# Tuning a minibinder, mutation by mutation

The target is a bacterial beta-lactamase hydrolase-like protein phosphatase-like domain-containing protein.

Target sequence: MESRMMHVNIMRLACFAAMSTATSGVCTAQRLTGPHSTGSVPAPVALDTRGLFQEKFARVGDDVFISGQPTEQGLRELRAQGVTTVVNLRSPPEMSRVPFDEAALVKELGMEYVYLPMRGTPELPYSPAAVKSFAAAMSGAKGKVLLHCTIAWRASHLWAAYLIQNRDVPVATALEQARMINLMDDMRMDGDRQPVEAFLGRALAEVGHGKR

Starting binder, our first template: MPTKDDYGTMTDEQIEEFLATIIRNRKNLPEALKQAGFINQDEFQEFLVKHKLKELFKRLLKAH

Predicted structure:
């Protein structure tokens, strides 16, 4: 029987009351978004698209979704789950084929729409500026963020670059996590640069001395 | 020469030859991709994902 434990528990309750005061600060969730985002970045969790997102749908922690093209219903459901910022990487010709006005719907739902079109061409490059713009969207978001393109391929490469540049994630880890979504870095034919390198503006071997 | 827009009417053998042709001409990859209807290798990789052709492409790439 634990009569000694009851005495120790009473003293632990007094100490835990002081620690509870300190742990009240620890109860603050570690967010990936917002101005005070801190903590490690968890590996993505693949989710069933349920016909609401083209090709891929993934969650990173509690704060970030990465997907292919959402449907109208997909956007409504993400709003209901606390998404407040939508980052779209698709080019204007690609968006002209979407059967609804995504920007208008996002704004109607009370979300911020961040349009960062890219195709890896001179006109619509992958670039360090895109990573900076995405990082600003992450830090400025009032709630959760959706990052999407057509099939999450571009989004996955941008996500890897963001992890490396802005979250100090080692290169190998960032690439591994992004491959769990839709990064493809093992099928490039000779003479073509890796898209993550274009986003970083430098070779992966040169990234962040000591960051692997 | 067929392009990515012809994919929906290709047989499995035609799909394999379509991919193999791009691989065989990779010394001038921008032109090979343009002739196949792609703007660049990135669009080509998105096509492979969309049509579930990654493993076929990896096999063909090793063979050539």
């Amino acid at each position: 029987m634990e009569s000694r434990m009851m005495h120790v528990n009473i003293m632990r309750l007094a100490c835990f009351a002081a620690m509870s005061t300190a742990t009240s600060g620890v109860c603050t969730a570690q967010r990936l978004t917002g101005p005070h985002s801190t903590g490690s970045v968890p590996a993505p969790v693949a989710l069933d698209t349920r016909g609401l997102f083209q090709e891929k749908f993934a969650r990173v922690g509690d704060d970030v979704f990465i997907s292919g093209q959402p449907t109208e219903q997909g956007l409504r459901e993400l709003r209901a789950q606390g998404v407040t910022t939508v980052v779209n990487l698709r080019s204007p010709p690609e968006m002209s084929r979407v059967p609804f006005d995504e920007a208008a719907l996002v704004k109607e739902l009370g979300m911020e729409y961040v349009y960062l079109p890219m195709r890896g061409t001179p006109e619509l490059p992958y670039s360090p500026a895109a990573v900076k713009s995405f990082a600003a969207a992450m830090s400025g978001a009032k709630g959760k963020v959706l990052l999407h393109c057509t099939i999450a391929w571009r989004a996955s490469h941008l996500w890897a670059a963001y992890l490396i540049q802005n979250r100090d994630v080692p290169v190998a880890t960032a690439l591994e996590q992004a491959r769990m979504i839709n990064l493809m870095d093992d099928m490039r034919m000779d003479g073509d640069r890796q898209p993550v390198e274009a986003f970083l503006g430098r070779a992966l071997a040169e990234v962040g001395h000591g960051k692997r | 020469m067929p392009t990515k827009d012809d994919y929906g009417t290709m047989t499995d053998e035609q799909i394999e030859e379509f991919l193999a042709t791009i691989i065989r001409n990779r010394k001038n990859l921008p032109e090979a991709l343009k002739q196949a209807g792609f703007i660049n290798q990135d669009e080509f990789q998105e096509f492979l994902v969309k049509h579930k052709l990654k493993e076929l492409f990896k096999r063909l790439l090793k063979a050539h």

Every structure here is a computer model, and every effect on binding is predicted from those models rather than measured.

## 1. p.Ile39Glu + p.Glu46Ile

Problem: Binder Ile39, in a loop, rests against target Arg119. Binder Glu46, on helix 4, forms a salt bridge with target Arg154, touches Ile151 and Trp153, and lies near the like-charged Glu94. Would this variant be predicted to hold on more firmly?

Solution: No, far less firmly. The model finds no convincing placement for it. Losing the salt bridge may contribute, but either mutation could be responsible.

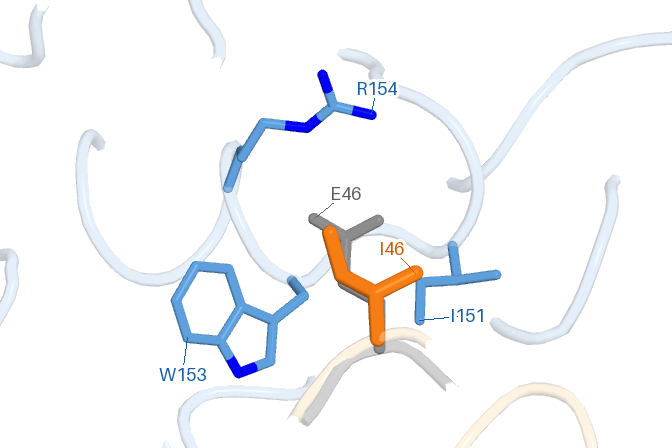
Binder p.Glu46Ile beside target Ile151, Trp153 and Arg154, with the old side chain gray, the new one orange and target residues blue. Dashes in these pictures mark polar contacts in a single prediction; the description keeps to bonds found in a majority of the models.

## 2. p.Ile22Gln + p.Gln41Phe + p.Leu48Trp

Problem: Binder Ile22 (helix 2) and Leu48 (helix 4) graze target Met189 and Met187, respectively. Binder Gln41 (helix 4) touches target Arg188 and hydrogen-bonds to the Met189 backbone. Help, hindrance or neither?

Solution: A major predicted hindrance, with no reliable bound arrangement. Phenylalanine cannot make glutamine's hydrogen bond, and two new aromatics may be hard to accommodate.

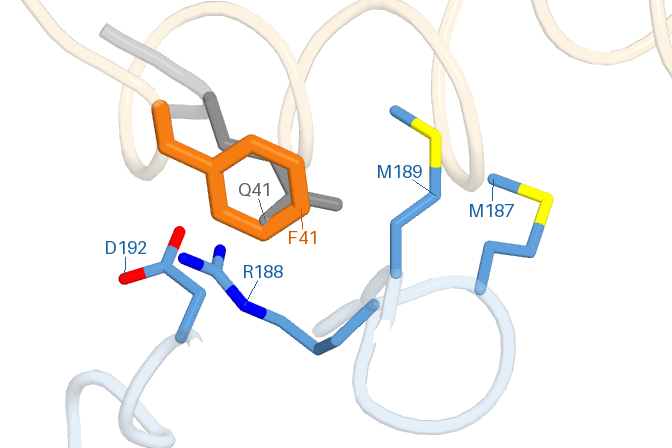
Binder p.Gln41Phe, overlaid on the template's pose, with target Met187, Arg188, Met189 and Asp192.

## 3. p.Gln41Ile + p.Glu46Trp + p.Leu61Ser

Problem: Binder Gln41 bonds to the target's Met189 backbone, and binder Glu46 pairs with target Arg154. Binder Leu61, on helix 5, brushes target Met187 and Met189. What would you expect from replacing all three?

Solution: Expect much weaker binding. The modelled complex is too uncertain to read, though neither isoleucine nor tryptophan can reproduce the polar interaction it replaces.

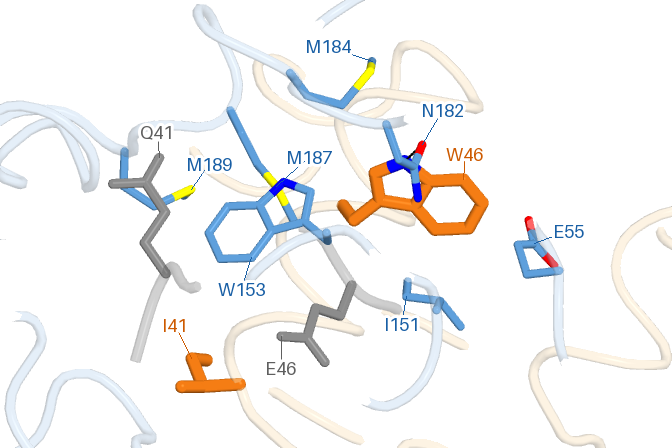
Binder p.Glu46Trp + p.Gln41Ile among target residues including Ile151, Trp153, Met187 and Met189.

## 4. p.Glu46Asp + p.Lys52Tyr

Problem: Binder Glu46 and loop residue Lys52 form salt bridges with target Arg154 and Glu55, respectively. Is this variant going to bind worse?

Solution: Yes, far worse in the prediction, which settles on no trustworthy position. Aspartate keeps the charge but has a shorter reach, and tyrosine is neutral, so both bridges may suffer.

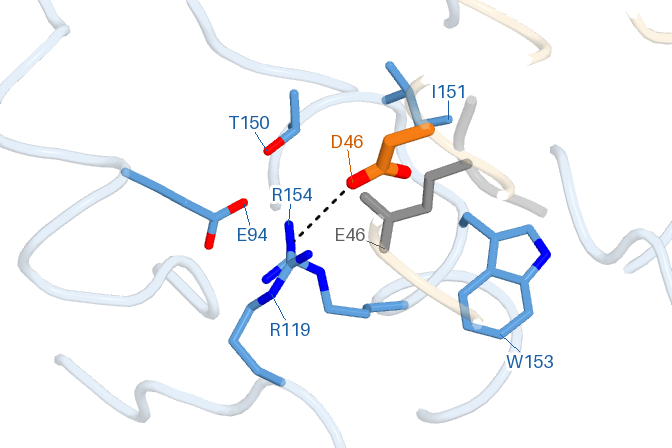
Binder p.Glu46Asp with target residues including Glu94, Trp153 and Arg154.

## 5. p.Asp42Leu + p.Glu46Lys

Problem: Binder Asp42, on helix 4, hydrogen-bonds to target Tyr126, touches Trp153 and pairs with Arg188. Binder Glu46 sits near both Arg154 and Glu94 of the target. Should we expect a boost?

Solution: No, expect a decline. Binder Leu42 meets target Arg119, Trp153 and Arg154. Binder Lys46 gains a salt bridge to target Glu94 but faces positive Arg154. That repulsion and the lost polar bonds plausibly outweigh the gains.

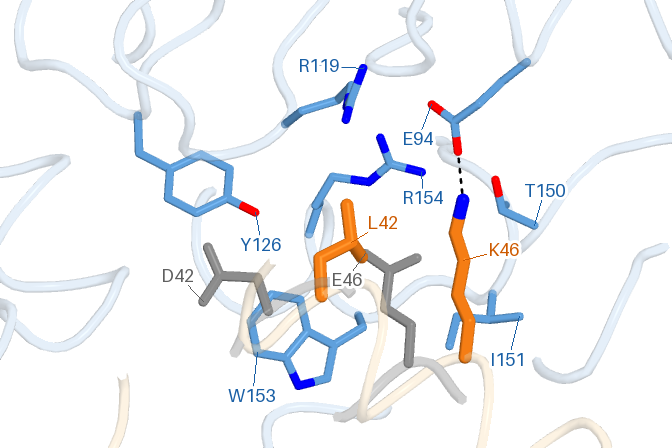
Binder p.Asp42Leu + p.Glu46Lys with target residues including Glu94, Arg119, Trp153 and Arg154.

## 6. p.Ile39Val + p.Glu46Ser

Problem: Binder Ile39 leans on target Arg119, while binder Glu46 reaches target Ile151, Trp153 and Arg154. Would smaller side chains give a firmer hold?

Solution: No, the predicted hold is far weaker, and the binder's placement is uncertain. Trimming both residues may remove useful packing along with the charge that complements target Arg154.

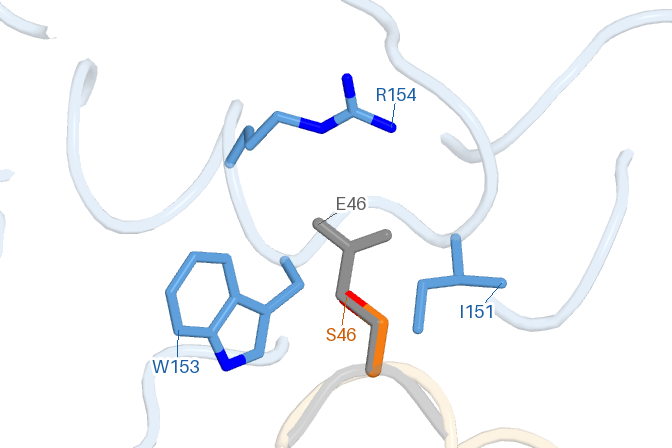
Binder p.Glu46Ser, overlaid on the template's pose, with target Ile151, Trp153 and Arg154.

## 7. p.Gln41Met + p.Gln45Glu

Problem: Binder Gln41 contacts target Arg188 and Met189. One helical turn along, binder Gln45 lies against target Trp153 and Met184. What is your verdict: help, hindrance or neither?

Solution: A large predicted hindrance, leaving no dependable complex to inspect. One possible cost is placing glutamate's charge against two largely nonpolar target side chains.

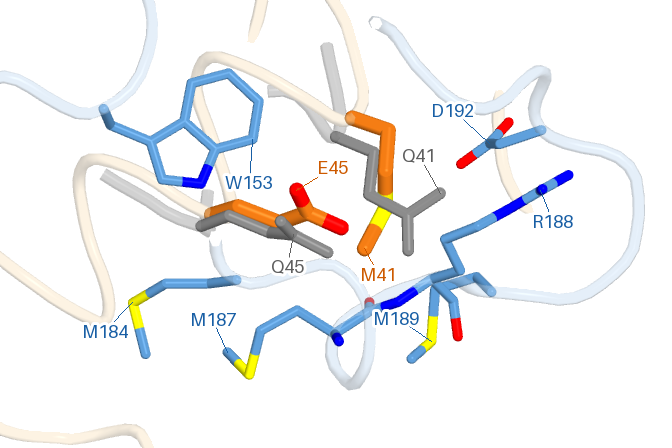
Binder p.Gln45Glu + p.Gln41Met with target residues including Trp153, Met184, Arg188 and Met189.

## 8. p.Asn40Asp + p.Gln41Tyr + p.Glu46Tyr

Problem: Binder loop residue Asn40 hydrogen-bonds to the target backbone at Arg119 and Gly120. Binder Gln41 and Glu46 engage target Met189 and Arg154, respectively. What should these mutations do?

Solution: Expect much weaker binding, with no credible docking. Aspartate lacks asparagine's hydrogen-bond donor, which might matter against the target backbone, but its effect cannot be separated from that of the tyrosines.

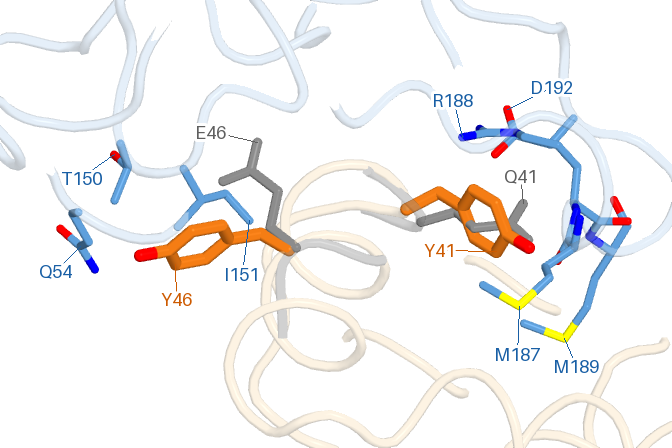
Binder p.Gln41Tyr + p.Glu46Tyr, overlaid on the template's pose, with target residues including Ile151, Arg188 and Met189.

## 9. p.Arg26Leu + p.Asp42Tyr + p.Glu43Tyr

Problem: Binder loop residue Arg26 touches target Met189. On helix 4, binder Asp42 and Glu43 form salt bridges with target Arg188 and Arg119, respectively. Will this variant bind worse?

Solution: Yes, far worse by prediction. The model cannot place it with confidence. Two salt bridges are given up, and the replacements apparently offer too little in return.

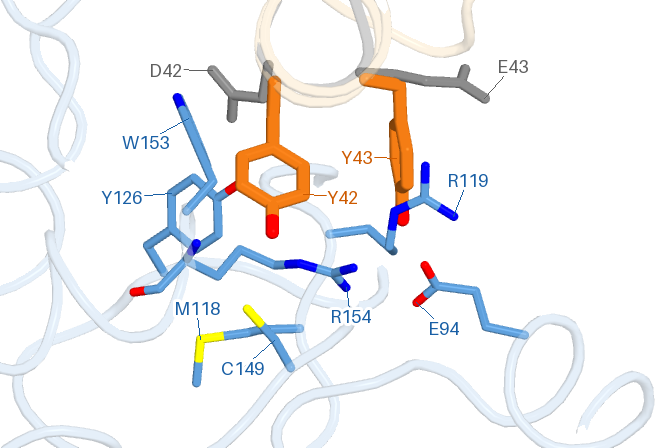
Binder p.Asp42Tyr + p.Glu43Tyr, overlaid on the template's pose, with target residues including Arg119, Tyr126 and Trp153.

## 10. p.Asp42His + p.Val49Ile

Problem: Binder Asp42 contacts target Tyr126, Trp153 and Arg188. Binder Val49, on helix 4, nestles against target Glu55, Ile151 and Met184. Is a boost likely?

Solution: No, a decline is predicted. Binder His42 keeps the hydrogen bond to target Tyr126 and reaches Pro195, but loses the Arg188 salt bridge. Binder Ile49 keeps the same neighbours, so an uncompensated loss of that bridge is a reasonable suspect.

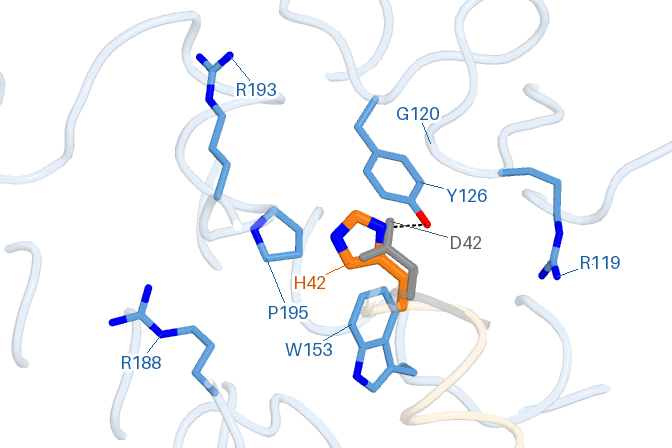
Binder p.Asp42His with target residues including Tyr126, Trp153, Arg188 and Pro195.

## 11. p.Gln41Met + p.Lys52Glu

Problem: Binder Gln41 hydrogen-bonds to the target's Met189 backbone, and binder Lys52 pairs with target Glu55. With these mutations, would the binder grip more firmly?

Solution: No, less firmly in the model. Binder Met41 touches target Met189 and Asp192 without the hydrogen bond, and binder Glu52 finds no lasting partner. Reversing the charge near target Glu55 probably contributes.

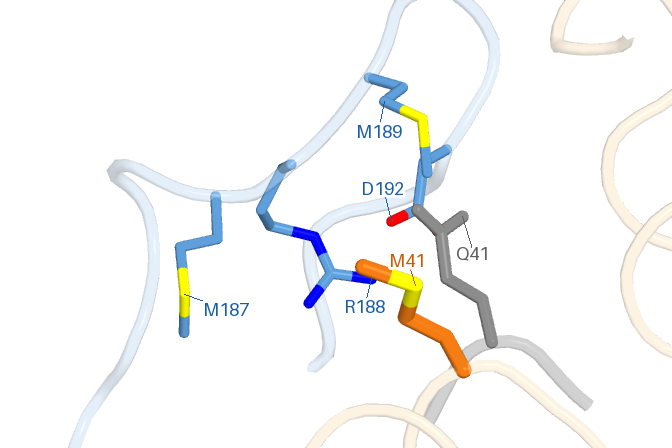
Binder p.Gln41Met with target Met187, Arg188, Met189 and Asp192.

## 12. p.Ile39Tyr + p.Lys58Pro

Problem: Binder Ile39 contacts target Arg119. Binder Lys58, on helix 5, forms a salt bridge with target Asp186 and lies along Met187. Does this pair help, hinder or do neither?

Solution: It is predicted to hinder severely, and no clear binding mode emerges. Proline removes the charge and tends to disrupt helices, though the tyrosine may share the blame.

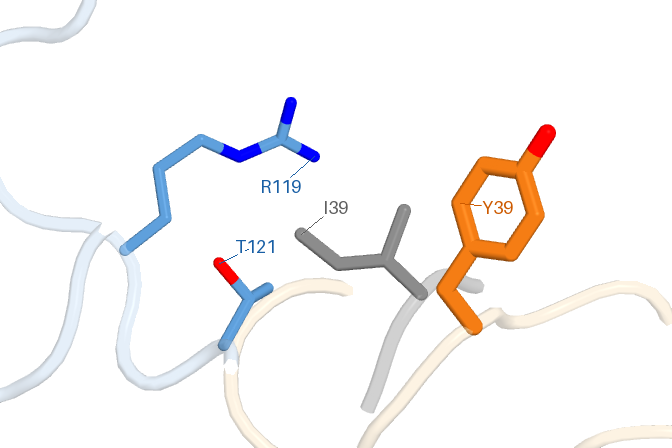
Binder p.Ile39Tyr with target Arg119 and Thr121.

## 13. p.Ile39Asp + p.Lys52Asn

Problem: Binder Ile39 sits against target Arg119, and binder Lys52 bridges to target Glu55. What would you expect from two small polar replacements?

Solution: Expect far weaker binding, with the bound geometry unresolved. An acid near arginine sounds attractive, but it may not repay the loss of nonpolar contact and an existing salt bridge.

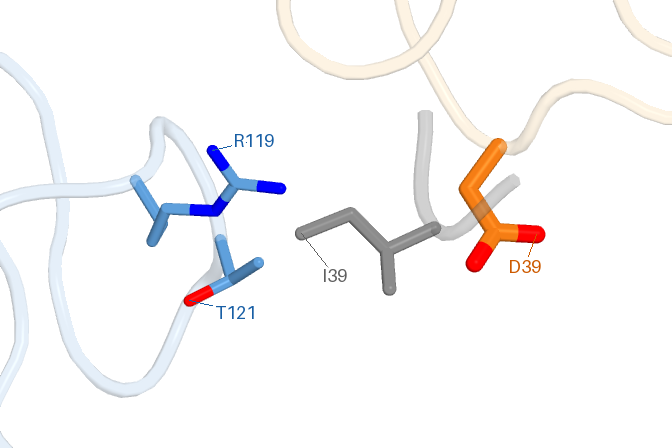
Binder p.Ile39Asp with target Arg119 and Thr121.

## 14. p.Pro2Lys + p.Asp42Trp

Problem: Binder Pro2, in the opening loop, has no consistent target contact. Binder Asp42 engages target Tyr126, Trp153 and Arg188. Is this variant going to bind worse?

Solution: No, it is predicted to bind better, and both mutations enter the template. Binder Trp42 spreads across target Gly120, Tyr126, Arg193, Pro195 and Ala198, and hydrogen-bonds to the Arg193 backbone. Binder Lys2 finds no regular partner, so tryptophan is the likelier cause. Its broad ring and new bond seem to repay the lost salt bridge, unlike the leucine, tyrosine and histidine tried here in other combinations.

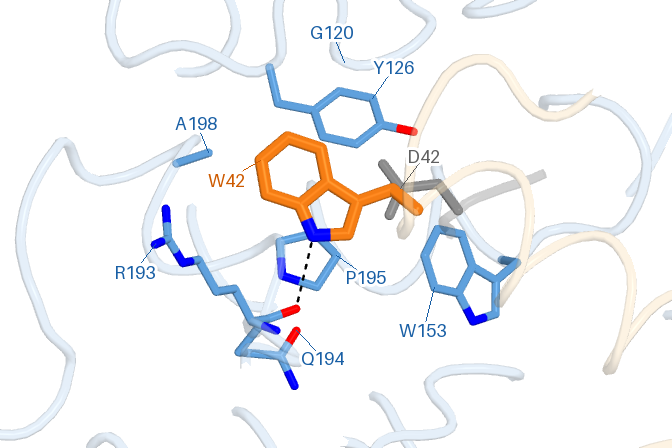
Binder p.Asp42Trp with target residues including Gly120, Tyr126, Arg193, Pro195 and Ala198.

## 15. p.Glu13Lys + p.Asn40Glu + p.Leu61Lys

Problem: In the new template, binder Glu13 (helix 2) has no persistent target contact, binder Asn40 bonds to the target's Gly120 backbone, and binder Leu61 touches target Met189. Should we expect a boost?

Solution: No, expect a steep decline. With no reliable complex, contacts cannot explain it. A longer, charged side chain may fit poorly where asparagine meets the target backbone, but that is conjecture.

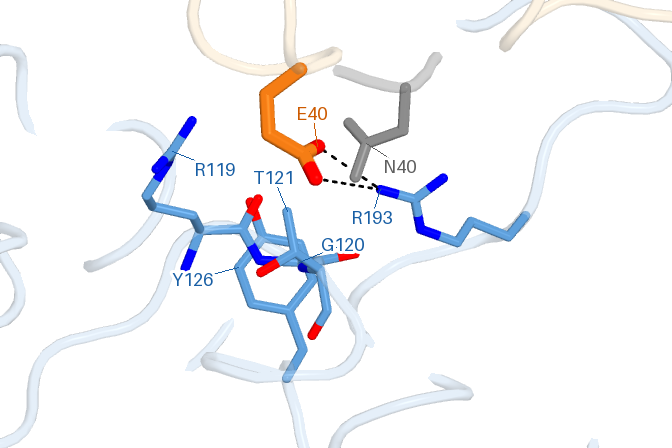
Binder p.Asn40Glu with target residues including Arg119, Gly120 and Thr121.

## 16. p.Gln41Glu + p.Phe57Trp

Problem: Binder Gln41 now rests against target Asp192. Binder Phe57, on helix 5, lies on target Met187 and Met189. Would these mutations give a firmer hold?

Solution: Yes, a firmer hold is predicted, and both join the template. Binder Trp57 keeps both methionine contacts and adds a hydrogen bond to the target's Met187 backbone, something phenylalanine's ring cannot offer. That plausibly drives the gain, since binder Glu41 brings a like charge close to target Asp192.

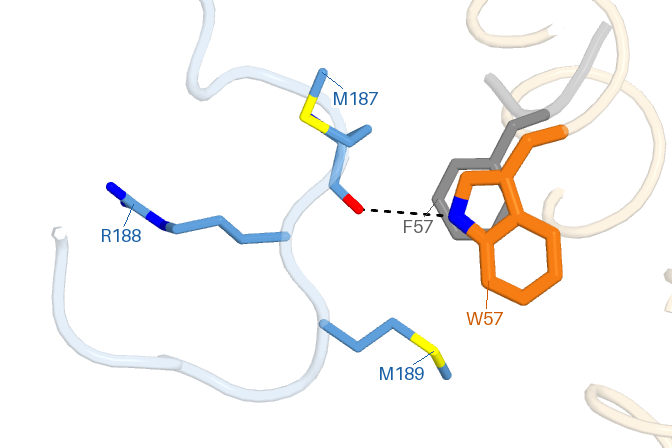
Binder p.Phe57Trp with target Met187, Arg188 and Met189.

## 17. p.Asp5Lys + p.Gln45Tyr + p.Leu61Lys

Problem: Binder Asp5, on helix 1, makes no sustained target contact. Binder Gln45 now touches target Trp153, Met187 and Arg188, and binder Leu61 touches target Met189. Your verdict: help, hindrance or neither?

Solution: A predicted help, and all three are carried forward. Binder Tyr45 keeps its neighbours and hydrogen-bonds to target Asp192 and the Met189 backbone. Binder Lys61 still touches target Met189 while bonding to the Met187 and Arg188 backbones, and binder Lys5 stays unengaged. The added bonds probably help, though credit cannot be divided. The same p.Leu61Lys appears in variant 15, so context evidently matters.

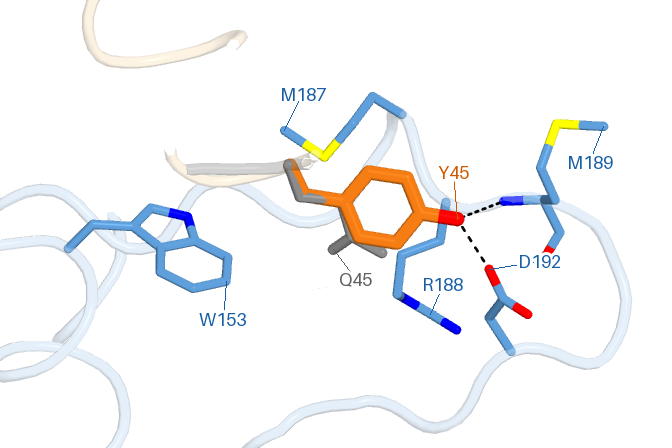
Binder p.Gln45Tyr with target Trp153, Met187, Arg188, Met189 and Asp192.

## 18. p.Glu41Gln + p.Trp42Glu

Problem: Binder Glu41 sits beside target Asp192, while binder Trp42 covers the target patch around Tyr126, Arg193 and Pro195. What would you expect from this exchange?

Solution: Expect much weaker binding. Binder Glu42 forms salt bridges with target Arg119 and Arg154 and a hydrogen bond to Tyr126, while binder Gln41 only skims the surface. Binder Asn40 also loses its bond to target Gly120. The new charge pairs apparently cannot replace tryptophan's broad fit.

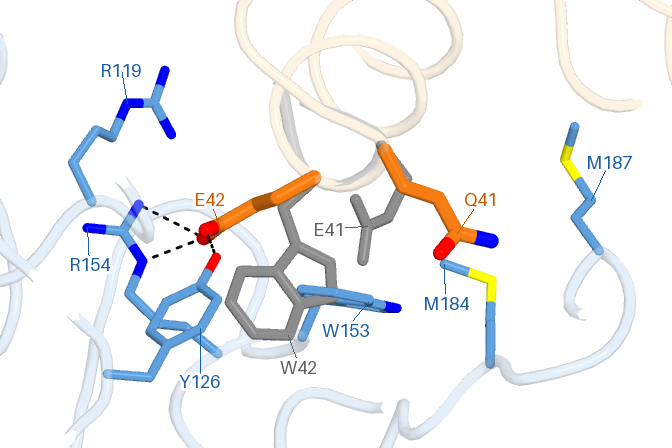
Binder p.Trp42Glu + p.Glu41Gln, with the template overlaid on the variant's pose, near target residues including Arg119, Tyr126, Trp153 and Arg154.

## What the target wants

The best design is variant 17, predicted to bind far better than the start. It carries p.Pro2Lys + p.Asp5Lys + p.Gln41Glu + p.Asp42Trp + p.Gln45Tyr + p.Phe57Trp + p.Leu61Lys.

Final sequence: MKTKKDYGTMTDEQIEEFLATIIRNRKNLPEALKQAGFINEWEFYEFLVKHKLKELWKRLKKAH

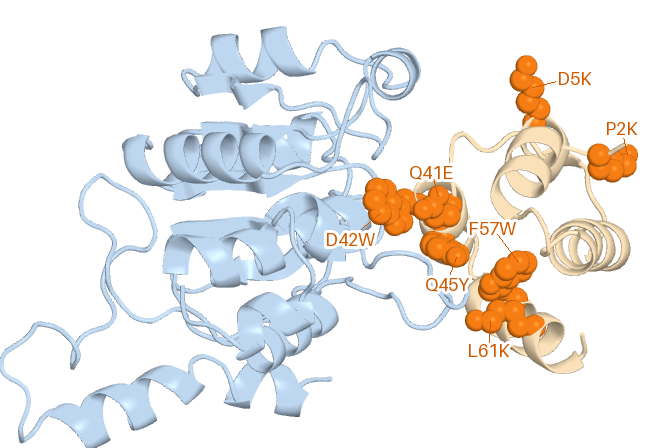
The final complex, with the target pale blue, the binder pale orange and side chains that differ from the start as orange spheres.

The predictions favor side chains on binder helices 4 and 5 that pack and hydrogen-bond at once. Binder Trp42 suits the target patch around Tyr126 and Pro195. Binder Tyr45, Trp57 and Lys61 lie against the target's Met187 to Met189 loop and bond to its backbone, while binder Val49 supplies nonpolar contact with target Ile151, Trp153 and Met184.

Around this core, the models favor complementary charges: binder Glu43, Glu46 and Lys52 pair with target Arg119, Arg154 and Glu55, respectively, and binder Lys54 and Lys58 with target Asp186. Binder Lys2, Lys5 and Glu41 may simply be passengers.

The predictions argue against trading binder Trp42 for an acid, putting proline in helix 5, or replacing binder Ile39, Asn40, Glu46 or Lys52. Every variant that does so fares worse, although each carries other mutations too, so no single position is proven essential.